The target is a lysozyme from Gammaproteobacteria: IERKKYSDEEIAQRWVNDIKVAEKCVNDWANGKNLPQGAFEAAVSITFNVGCSKLKYSTLFKHAKNGDIQAMCDQFPRWKYANGKVLRGLEIRRQKERELCLADLHKS

The starting binder is a nanobody, numbered sequentially along its chain: QVQLVESGGGSVQAGGSLRLSCAASGKFYGLFRLGWFRQAPGKEREGVAALKVIGSTTYYADSVKGRFTVSLDNAKNTVYLQMNSLKPEDTALYYCAAGDIYSYTKNPFEGFDYWGQGTQVTVSA

Predicted starting complex, target first:
């Protein structure tokens, strides 16, 4: 598989811009400023990975808007597909994002 | 792969300041944490300062709180460590490190998979 070459400057620009776009998306569509820190970070992480358009009407964002953080975090494993197939890398990433999402919710 | 290159190390008298830089290059997909570690001769490597790329939350070892500041220049994908009020005990080899979400743990000084070669900081009395 051929890869498109990007300069280090181009790669840095894409990452920075994508993260800011994802943060705005979560704030605008998932009530991001009112989420616990871990939930906010996880929401931004998944939004950066899959895109705002796919997530802004998702059940994940609906739970976030309603303040149901446990239900929000439990949605992450559902987002494991690329090109119609489950990808192992996405499964692992979603597990870690769910752990992050719950980090400020579970106090023992 | 992510490559990390530190610069800005050197020698300074106690009470002085140094600013370390770490340029991150390569594929950045999924980077979650950036941080600074140090290792003095005969001691274990220890975490100094870390930040999350998302949300810019920062963490510091108690020994450097109020003296060191970690920051990220998103446009340059460069993490900095501003070290003020340096003490002889700050003498060490300083490493830049990065981790992605796949290695996430609650401990802010764990989950770092990519490491620089280090830059020496020497603080004389």
């Amino acid at each position: 598989i051929e890869r498109k070459k990007y300069s280090d400057e181009e790669i840095a620009q894409r990452w920075v811009n994508d993260i800011k776009v994802a943060e705005k998306c979560v704030n605008d569509w998932a009530n991001g400023k009112n989420l616990p820190q871990g939930a906010f970070e996880a929401a931004v992480s998944i939004t950066f990975n899959v895109g705002c358009s796919k997530l802004k009407y998702s059940t994940l964002f609906k739970h976030a808007k309603n303040g149901d953080i446990q239900a929000m975090c439990d949605q992450f494993p559902r987002w494991k597909y690329a090109n119609g197939k489950v990808l192992r890398g996405l499964e692992i990433r979603r597990q870690k994002e769910r752990e992050l999402c719950l980090a400020d919710l579970h106090k023992s | 792969q992510v490559q990390l290159v530190e610069s800005g190390g050197g020698s300074v008298q106690a009470g002085g300041s140094l600013r370390l830089s770490c340029a991150a290059s390569g594929k950045f997909y999924g980077l979650f944490r950036l941080g600074w570690f140090r290792q003095a001769p005969g001691k274990e490597r220890e975490g100094v300062a870390a930040l999350k790329v998302i949300g810019s939350t920062t963490y510091y070892a108690d020994s450097v709180k109020g003296r060191f500041t970690v920051s990220l220049d998103n446009a340059k994908n460069t993490v900095y460590l501003q070290m003020n009020s340096l003490k002889p005990e700050d003498t060490a080899l300083y490493y830049c490190a990065a981790g992605d979400i796949y290695s996430y743990t609650k401990n802010p000084f764990e989950g770092f998979d990519y490491w620089g070669q280090g830059t020496q900081v020497t603080v004389s009395a």

All structures and changes in binding described here are computed predictions, and none has been checked by measurement.

## Step 1: K52N/Y104L

Binder Lys52 in CDR2 forms a salt bridge with target Glu41, and Tyr104 in CDR3 packs against target Leu100. The double mutation is predicted to leave binding about the same, so the starting design remains the incumbent. Asn52 hydrogen-bonds to Glu41, Leu104 keeps the Leu100 contact, and the binder's Gly26 backbone gains a hydrogen bond to target Asp8. Neither the charge nor the ring seems essential.

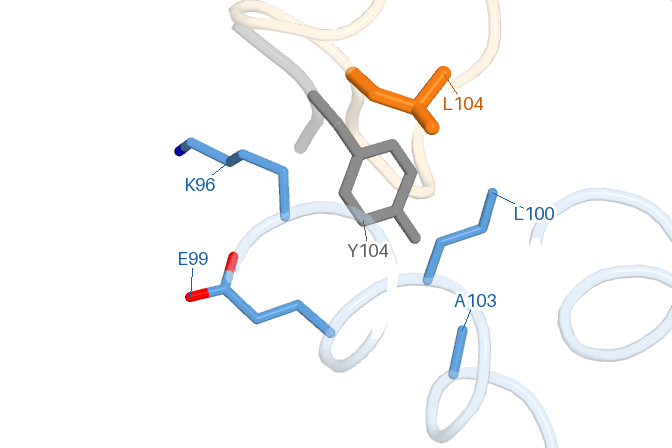
Y104L near target Lys96, Leu100 and Ala103, with the old side chain gray, the new one orange and target residues blue. In every panel, a dashed line is a polar contact in that particular model; some don't hold up in repeat predictions, and the text doesn't count them.

## Step 2: L31V/I101D

Leu31 in CDR1 grazes target Trp15, while Ile101 in CDR3 rests on target Arg93 and Glu97. By the score, the variant is level with the incumbent, which stays. Val31 makes a backbone hydrogen bond to Trp15, but Asp101 finds no stable partner. A nearby arginine does not guarantee a salt bridge.

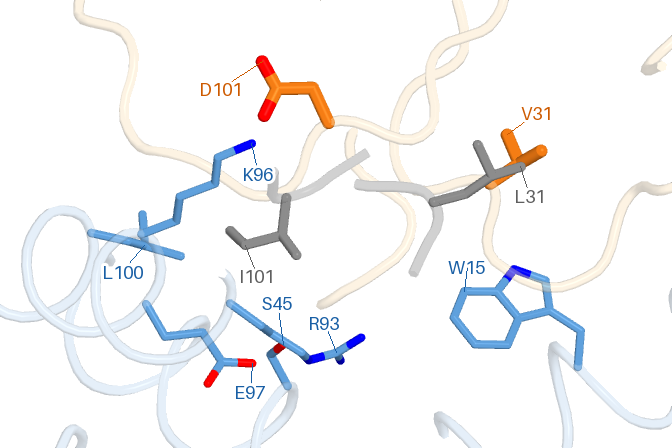
L31V/I101D with target Trp15, Arg93 and Glu97.

## Step 3: Y29S/Y102L

Tyr29 in CDR1 lies against target Trp15, and Tyr102 in CDR3 against target Ile92 and Arg93. Predicted binding hardly moves, and the incumbent is kept. Ser29 only brushes target Phe48, while Leu102 retains both of the tyrosine's partners, suggesting that an aliphatic side chain can supply similar packing.

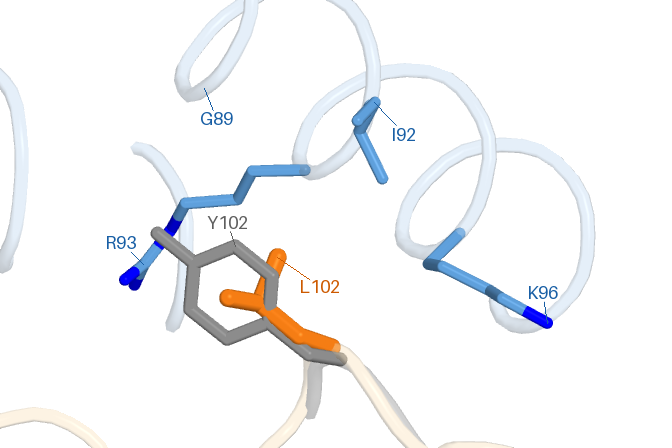
Y102L beside target Ile92 and Arg93.

## Step 4: I101V/Y104W

These CDR3 mutations replace Ile101, on target Arg93 and Glu97, and Tyr104, on target Leu100. The variant is about as likely to bind, by the model, and is set aside. Val101 keeps only Arg93, Trp104 stays on Leu100, and binder Phe32 picks up target Phe48. The larger ring at 104 gains no new partner.

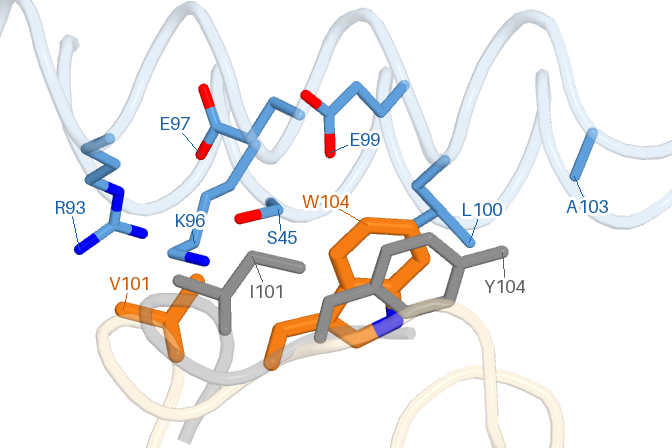
I101V/Y104W among target Arg93, Glu97 and Leu100.

## Step 5: F28I/I54V

Phe28 in CDR1 contacts target Trp15, and Ile54 in CDR2 covers target Phe40, Glu41 and Val44. No real change in binding is predicted, so the incumbent holds. Ile28 reaches target Ile11 and Ala12 as well as Trp15, the shorter Val54 loses Phe40, and binder Thr57 gains a hydrogen bond to Glu41. The gains and losses may cancel.

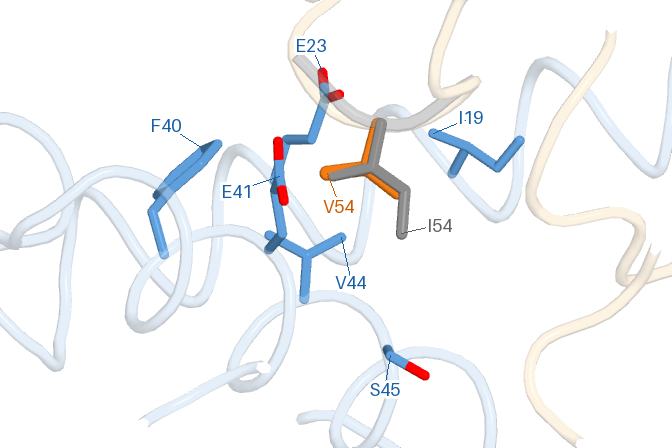
I54V against target Phe40, Glu41 and Val44.

## Step 6: V53I/T57K

In CDR2, Val53 has no lasting contact and Thr57 just reaches target Gln37. The pair is neither superior nor inferior by the score and is dropped. Ile53 skims target Trp15 and Ile19, Lys57 skims Gln37 and Glu41, and binder Tyr104 adds packing on target Lys96. Both longer side chains probably touch too lightly to matter.

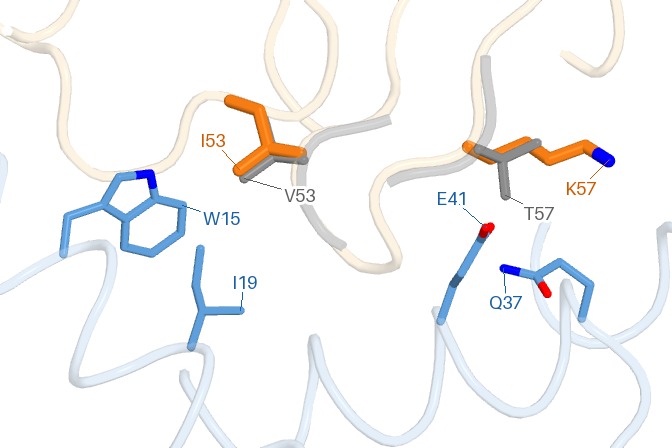
V53I/T57K with target Trp15, Ile19, Gln37 and Glu41.

## Step 7: Y29R/Y104F

The mutations replace binder Tyr29, on target Trp15, and Tyr104, on target Leu100. Binding is predicted to stay much as it is, as does the incumbent. Arg29 packs on target Phe48 instead, and Phe104 preserves the Leu100 contact. With leucine, tryptophan and phenylalanine all accepted, position 104 appears to need only hydrophobic surface.

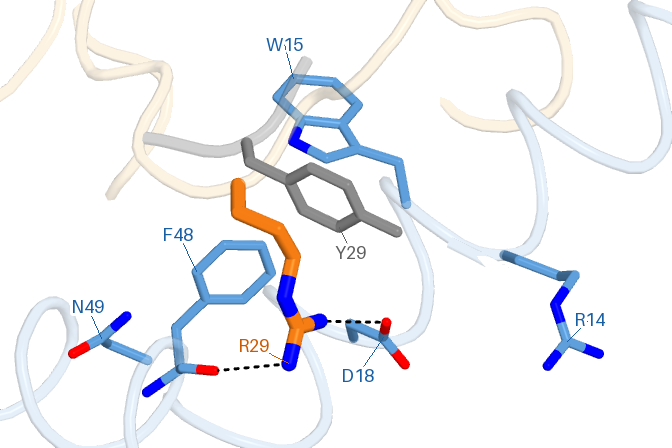
Y29R near target Trp15 and Phe48.

## Step 8: Y29L/G30W

Both CDR1 positions face target Trp15, which Tyr29 packs against and Gly30 scarcely meets. The combination is predicted to impair binding and is rejected. No reliable pose emerges, so contacts cannot explain the loss. Tryptophan may crowd the loop, but its effect cannot be separated from that of the leucine.

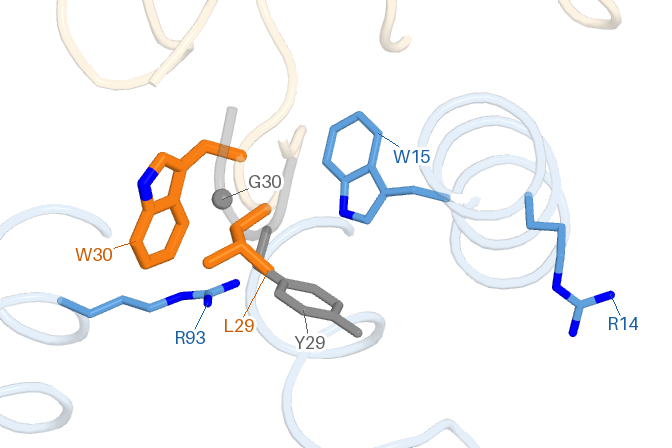
Y29L/G30W with target Arg14, Trp15 and Arg93.

## Step 9: G30Y/Y102F

Binder Gly30 sits at the edge of target Trp15, and Tyr102 lies on target Ile92 and Arg93. The variant ties with the incumbent by the score and does not replace it. The pose shifts, Phe102 moves to target Lys96 and Glu97, and binder Tyr104 leaves target Leu100. Tyr30 still only grazes Trp15, but its acceptance suggests that bulk at 30 is not enough to explain step 8.

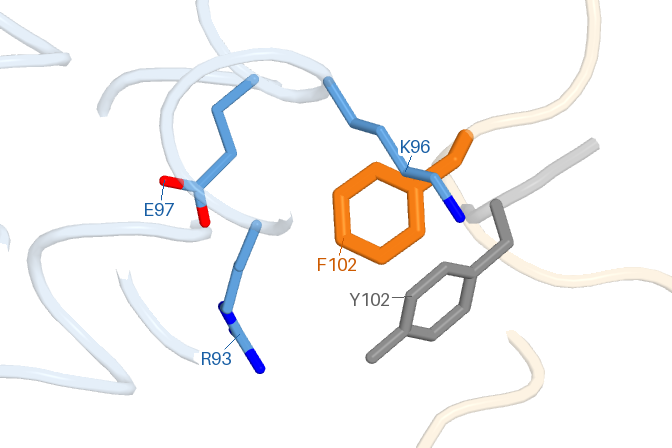
Y102F near target Arg93, Lys96 and Glu97, with the old binder laid onto the new pose.

## Step 10: K27R/Y102P

Lys27 in CDR1 brushes target Arg3, while Tyr102 again starts on target Ile92 and Arg93. This pair is predicted to improve binding and becomes the incumbent. In a shifted pose, Pro102 packs on target Ser45 and Arg27 lightly touches target Asp8. Binder Tyr29 leaves target Trp15, but Leu31 settles onto it, while binder Phe32 and Asn77 engage target Phe48 and Gln13, respectively. Compact, rigid proline may shape CDR3 so that the nanobody seats better, although neither mutation is tested alone.

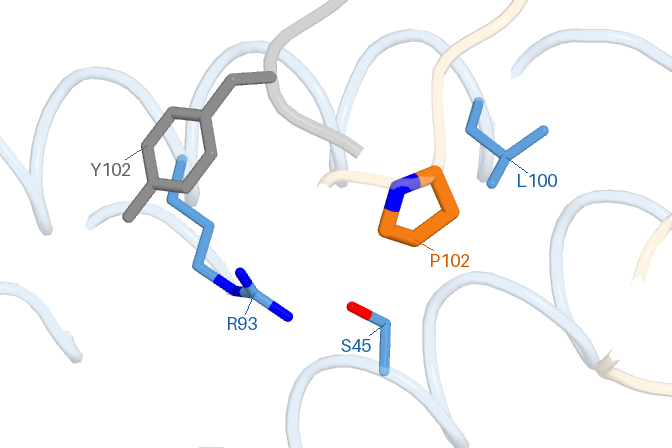
Y102P with target Ser45, Arg93 and Leu100, the old binder laid onto the new pose.

## Step 11: I54V/T57R

Binder Ile54 packs on target Phe40, Glu41 and Val44, and Thr57 now has no steady partner. The variant is more likely to bind, by the model, and both mutations are carried forward. Val54 keeps all three contacts, and Arg57 packs against and hydrogen-bonds to target Gln37, though binder Val53 loses a contact with target Trp15. Arginine's reach and hydrogen-bond donors plausibly help. I54V brought no gain in step 5, but the pose and accompanying mutation differed.

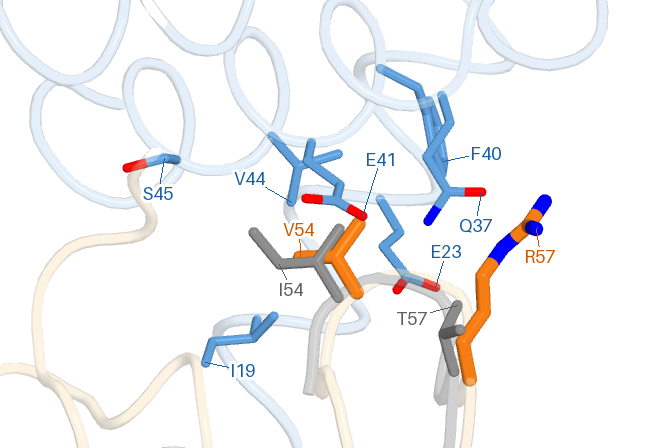
I54V/T57R beside target Gln37, Phe40, Glu41 and Val44.

## Step 12: G26S/Y29P

In the incumbent's CDR1, Gly26 grazes target Asp8, and Tyr29 lies on target Glu2 and Phe48. The mutations are predicted to diminish binding sharply and are discarded. Ser26 makes no stable contact and Pro29 packs on target Trp15. Binder Phe28 loses target Ala12 and Trp15, and framework Leu72 loses target Val16. Removing glycine and introducing proline both restrict the backbone, so either could distort the loop.

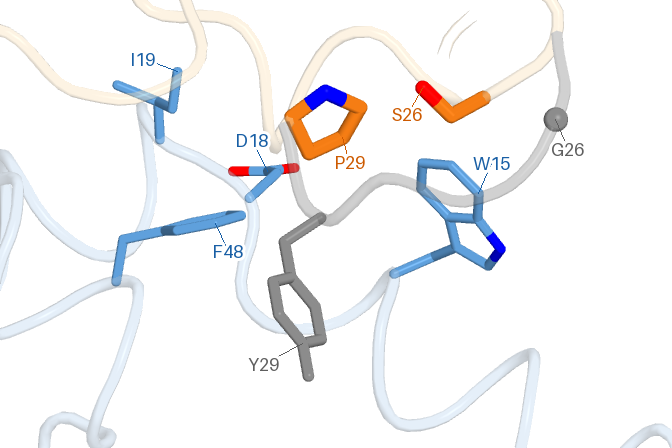
G26S/Y29P near target Trp15 and Phe48, with the old binder laid onto the new pose.

## Step 13: F32Y/V54Y

Phe32 in CDR1 fits against target Ile19, Ser45 and Phe48, and Val54 in CDR2 against target Phe40, Glu41 and Val44. By the score, the variant is far inferior, and the incumbent stands. No dependable pose is available to show why. A hydroxyl in the largely nonpolar site at 32 could be costly, as could a large ring where valine or isoleucine fits.

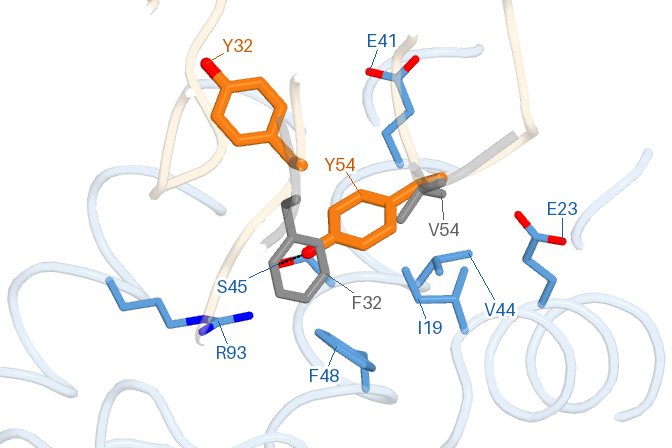
F32Y/V54Y among target Ile19, Glu41, Val44, Ser45 and Phe48.

## Step 14: Y29N/P102L

Binder Tyr29 contacts target Glu2 and Phe48, and Pro102 contacts target Ser45 and Leu100. The result is less likely to bind, by the model, and is not kept. The pose shifts, with Leu102 packing on target Arg93 and Asn29 just touching it. Binder Phe32 loses target Ile19 and Phe48, and Leu72 loses target Val16. Leucine matched tyrosine at 102 in step 3, so the cost may lie in giving up proline, though Asn29 could contribute.

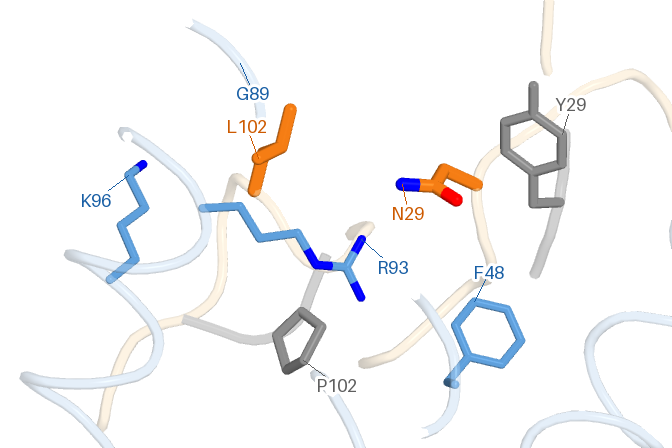
Y29N/P102L with target Phe48 and Arg93, the old binder laid onto the new pose.

## Step 15: R27K/K52H

Binder Arg27 and Lys52 now make only glancing contact with target Asp8 and Glu41, respectively. The mutations are predicted to boost binding and give a new incumbent. Lys27 and His52 touch the same partners just as lightly, so their own contacts do not explain the gain. It may be indirect, since the binder's Val54 backbone now hydrogen-bonds to target Gln37 and Leu72 packs on target Trp15. Restoring Lys27 also suggests that proline was the useful mutation in step 10.

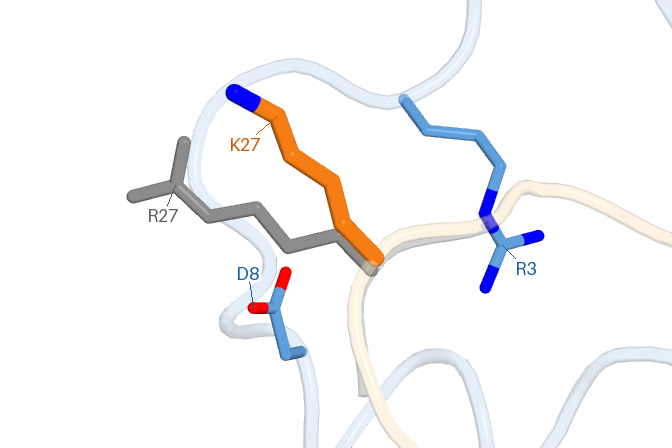
R27K near target Arg3 and Asp8.

## Step 16: F32A/P102R

Binder Phe32 rests on target Ile19, Ser45 and Phe48, and Pro102 on target Ser45 and Leu100. Replacing both is predicted to impair binding severely, and the incumbent is retained. Ala32 has no steady contact, and in the altered pose Arg102 packs on target Arg93. Binder Tyr29 gains Arg93 and Ala24 gains target Trp15, but Ile101 loses target Arg93 and Lys96, and Asn77 loses its packing on target Val16. Stripping away the ring, removing the proline and bringing like charges together may all contribute.

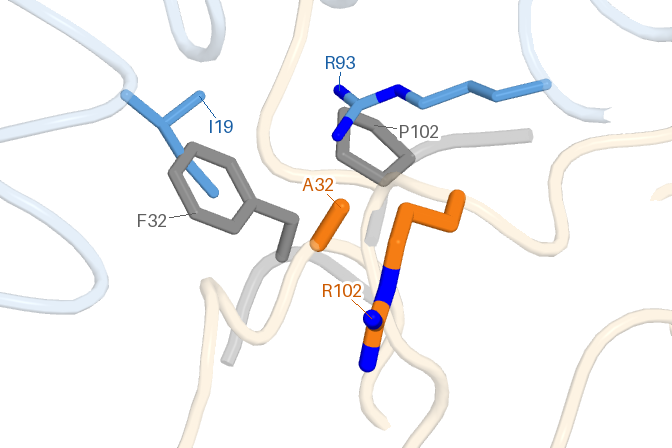
F32A/P102R with target Ile19 and Arg93, the old binder laid onto the new pose.

## What the target favors

The best design, from step 15, carries K52H/I54V/T57R/Y102P. It is far superior to the start by the score, and its interface is modelled with confidence.

Its sequence is: QVQLVESGGGSVQAGGSLRLSCAASGKFYGLFRLGWFRQAPGKEREGVAALHVVGSRTYYADSVKGRFTVSLDNAKNTVYLQMNSLKPEDTALYYCAAGDIPSYTKNPFEGFDYWGQGTQVTVSA

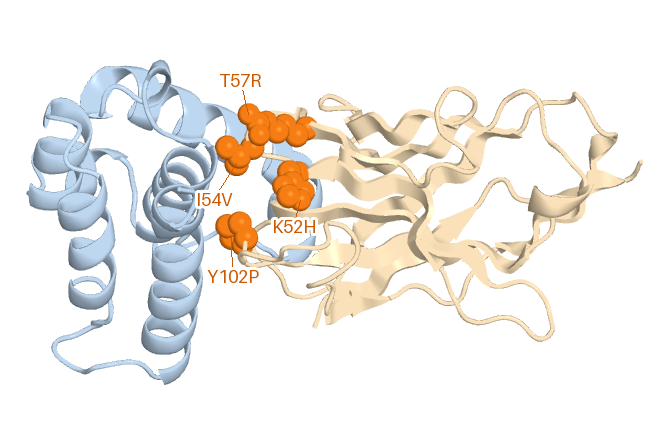
The whole final complex, with the target pale blue, the binder pale orange and side chains that differ from the start as orange spheres.

The predictions favor broad, mostly nonpolar packing on the target's helices. Binder Phe28, Leu31, Leu34, Leu72 and Asn77 surround target Trp15, with the last two and Asn74 also covering target Val16. Phenylalanine at binder position 32 spans target Ile19, Ser45 and Phe48, and a small branched residue at 54 suits target Phe40, Glu41 and Val44. In CDR3, the model favors proline at 102, against target Ser45 and Leu100, and accepts various hydrophobic residues at 104.

Polar contacts complete the modelled interface. Binder Arg33 forms a salt bridge with target Glu41, Arg57 and the Val54 backbone engage target Gln37, and Asn77 hydrogen-bonds to the target backbone at Gln13 and Val16. Histidine is favored at 52, where a salt bridge appears dispensable.

The predictions argue against replacing binder Phe32 or Pro102, placing a large ring at 54, or altering CDR1 with G26S/Y29P or Y29L/G30W. Each warning comes from paired mutations, so the responsibility of any single residue remains an inference.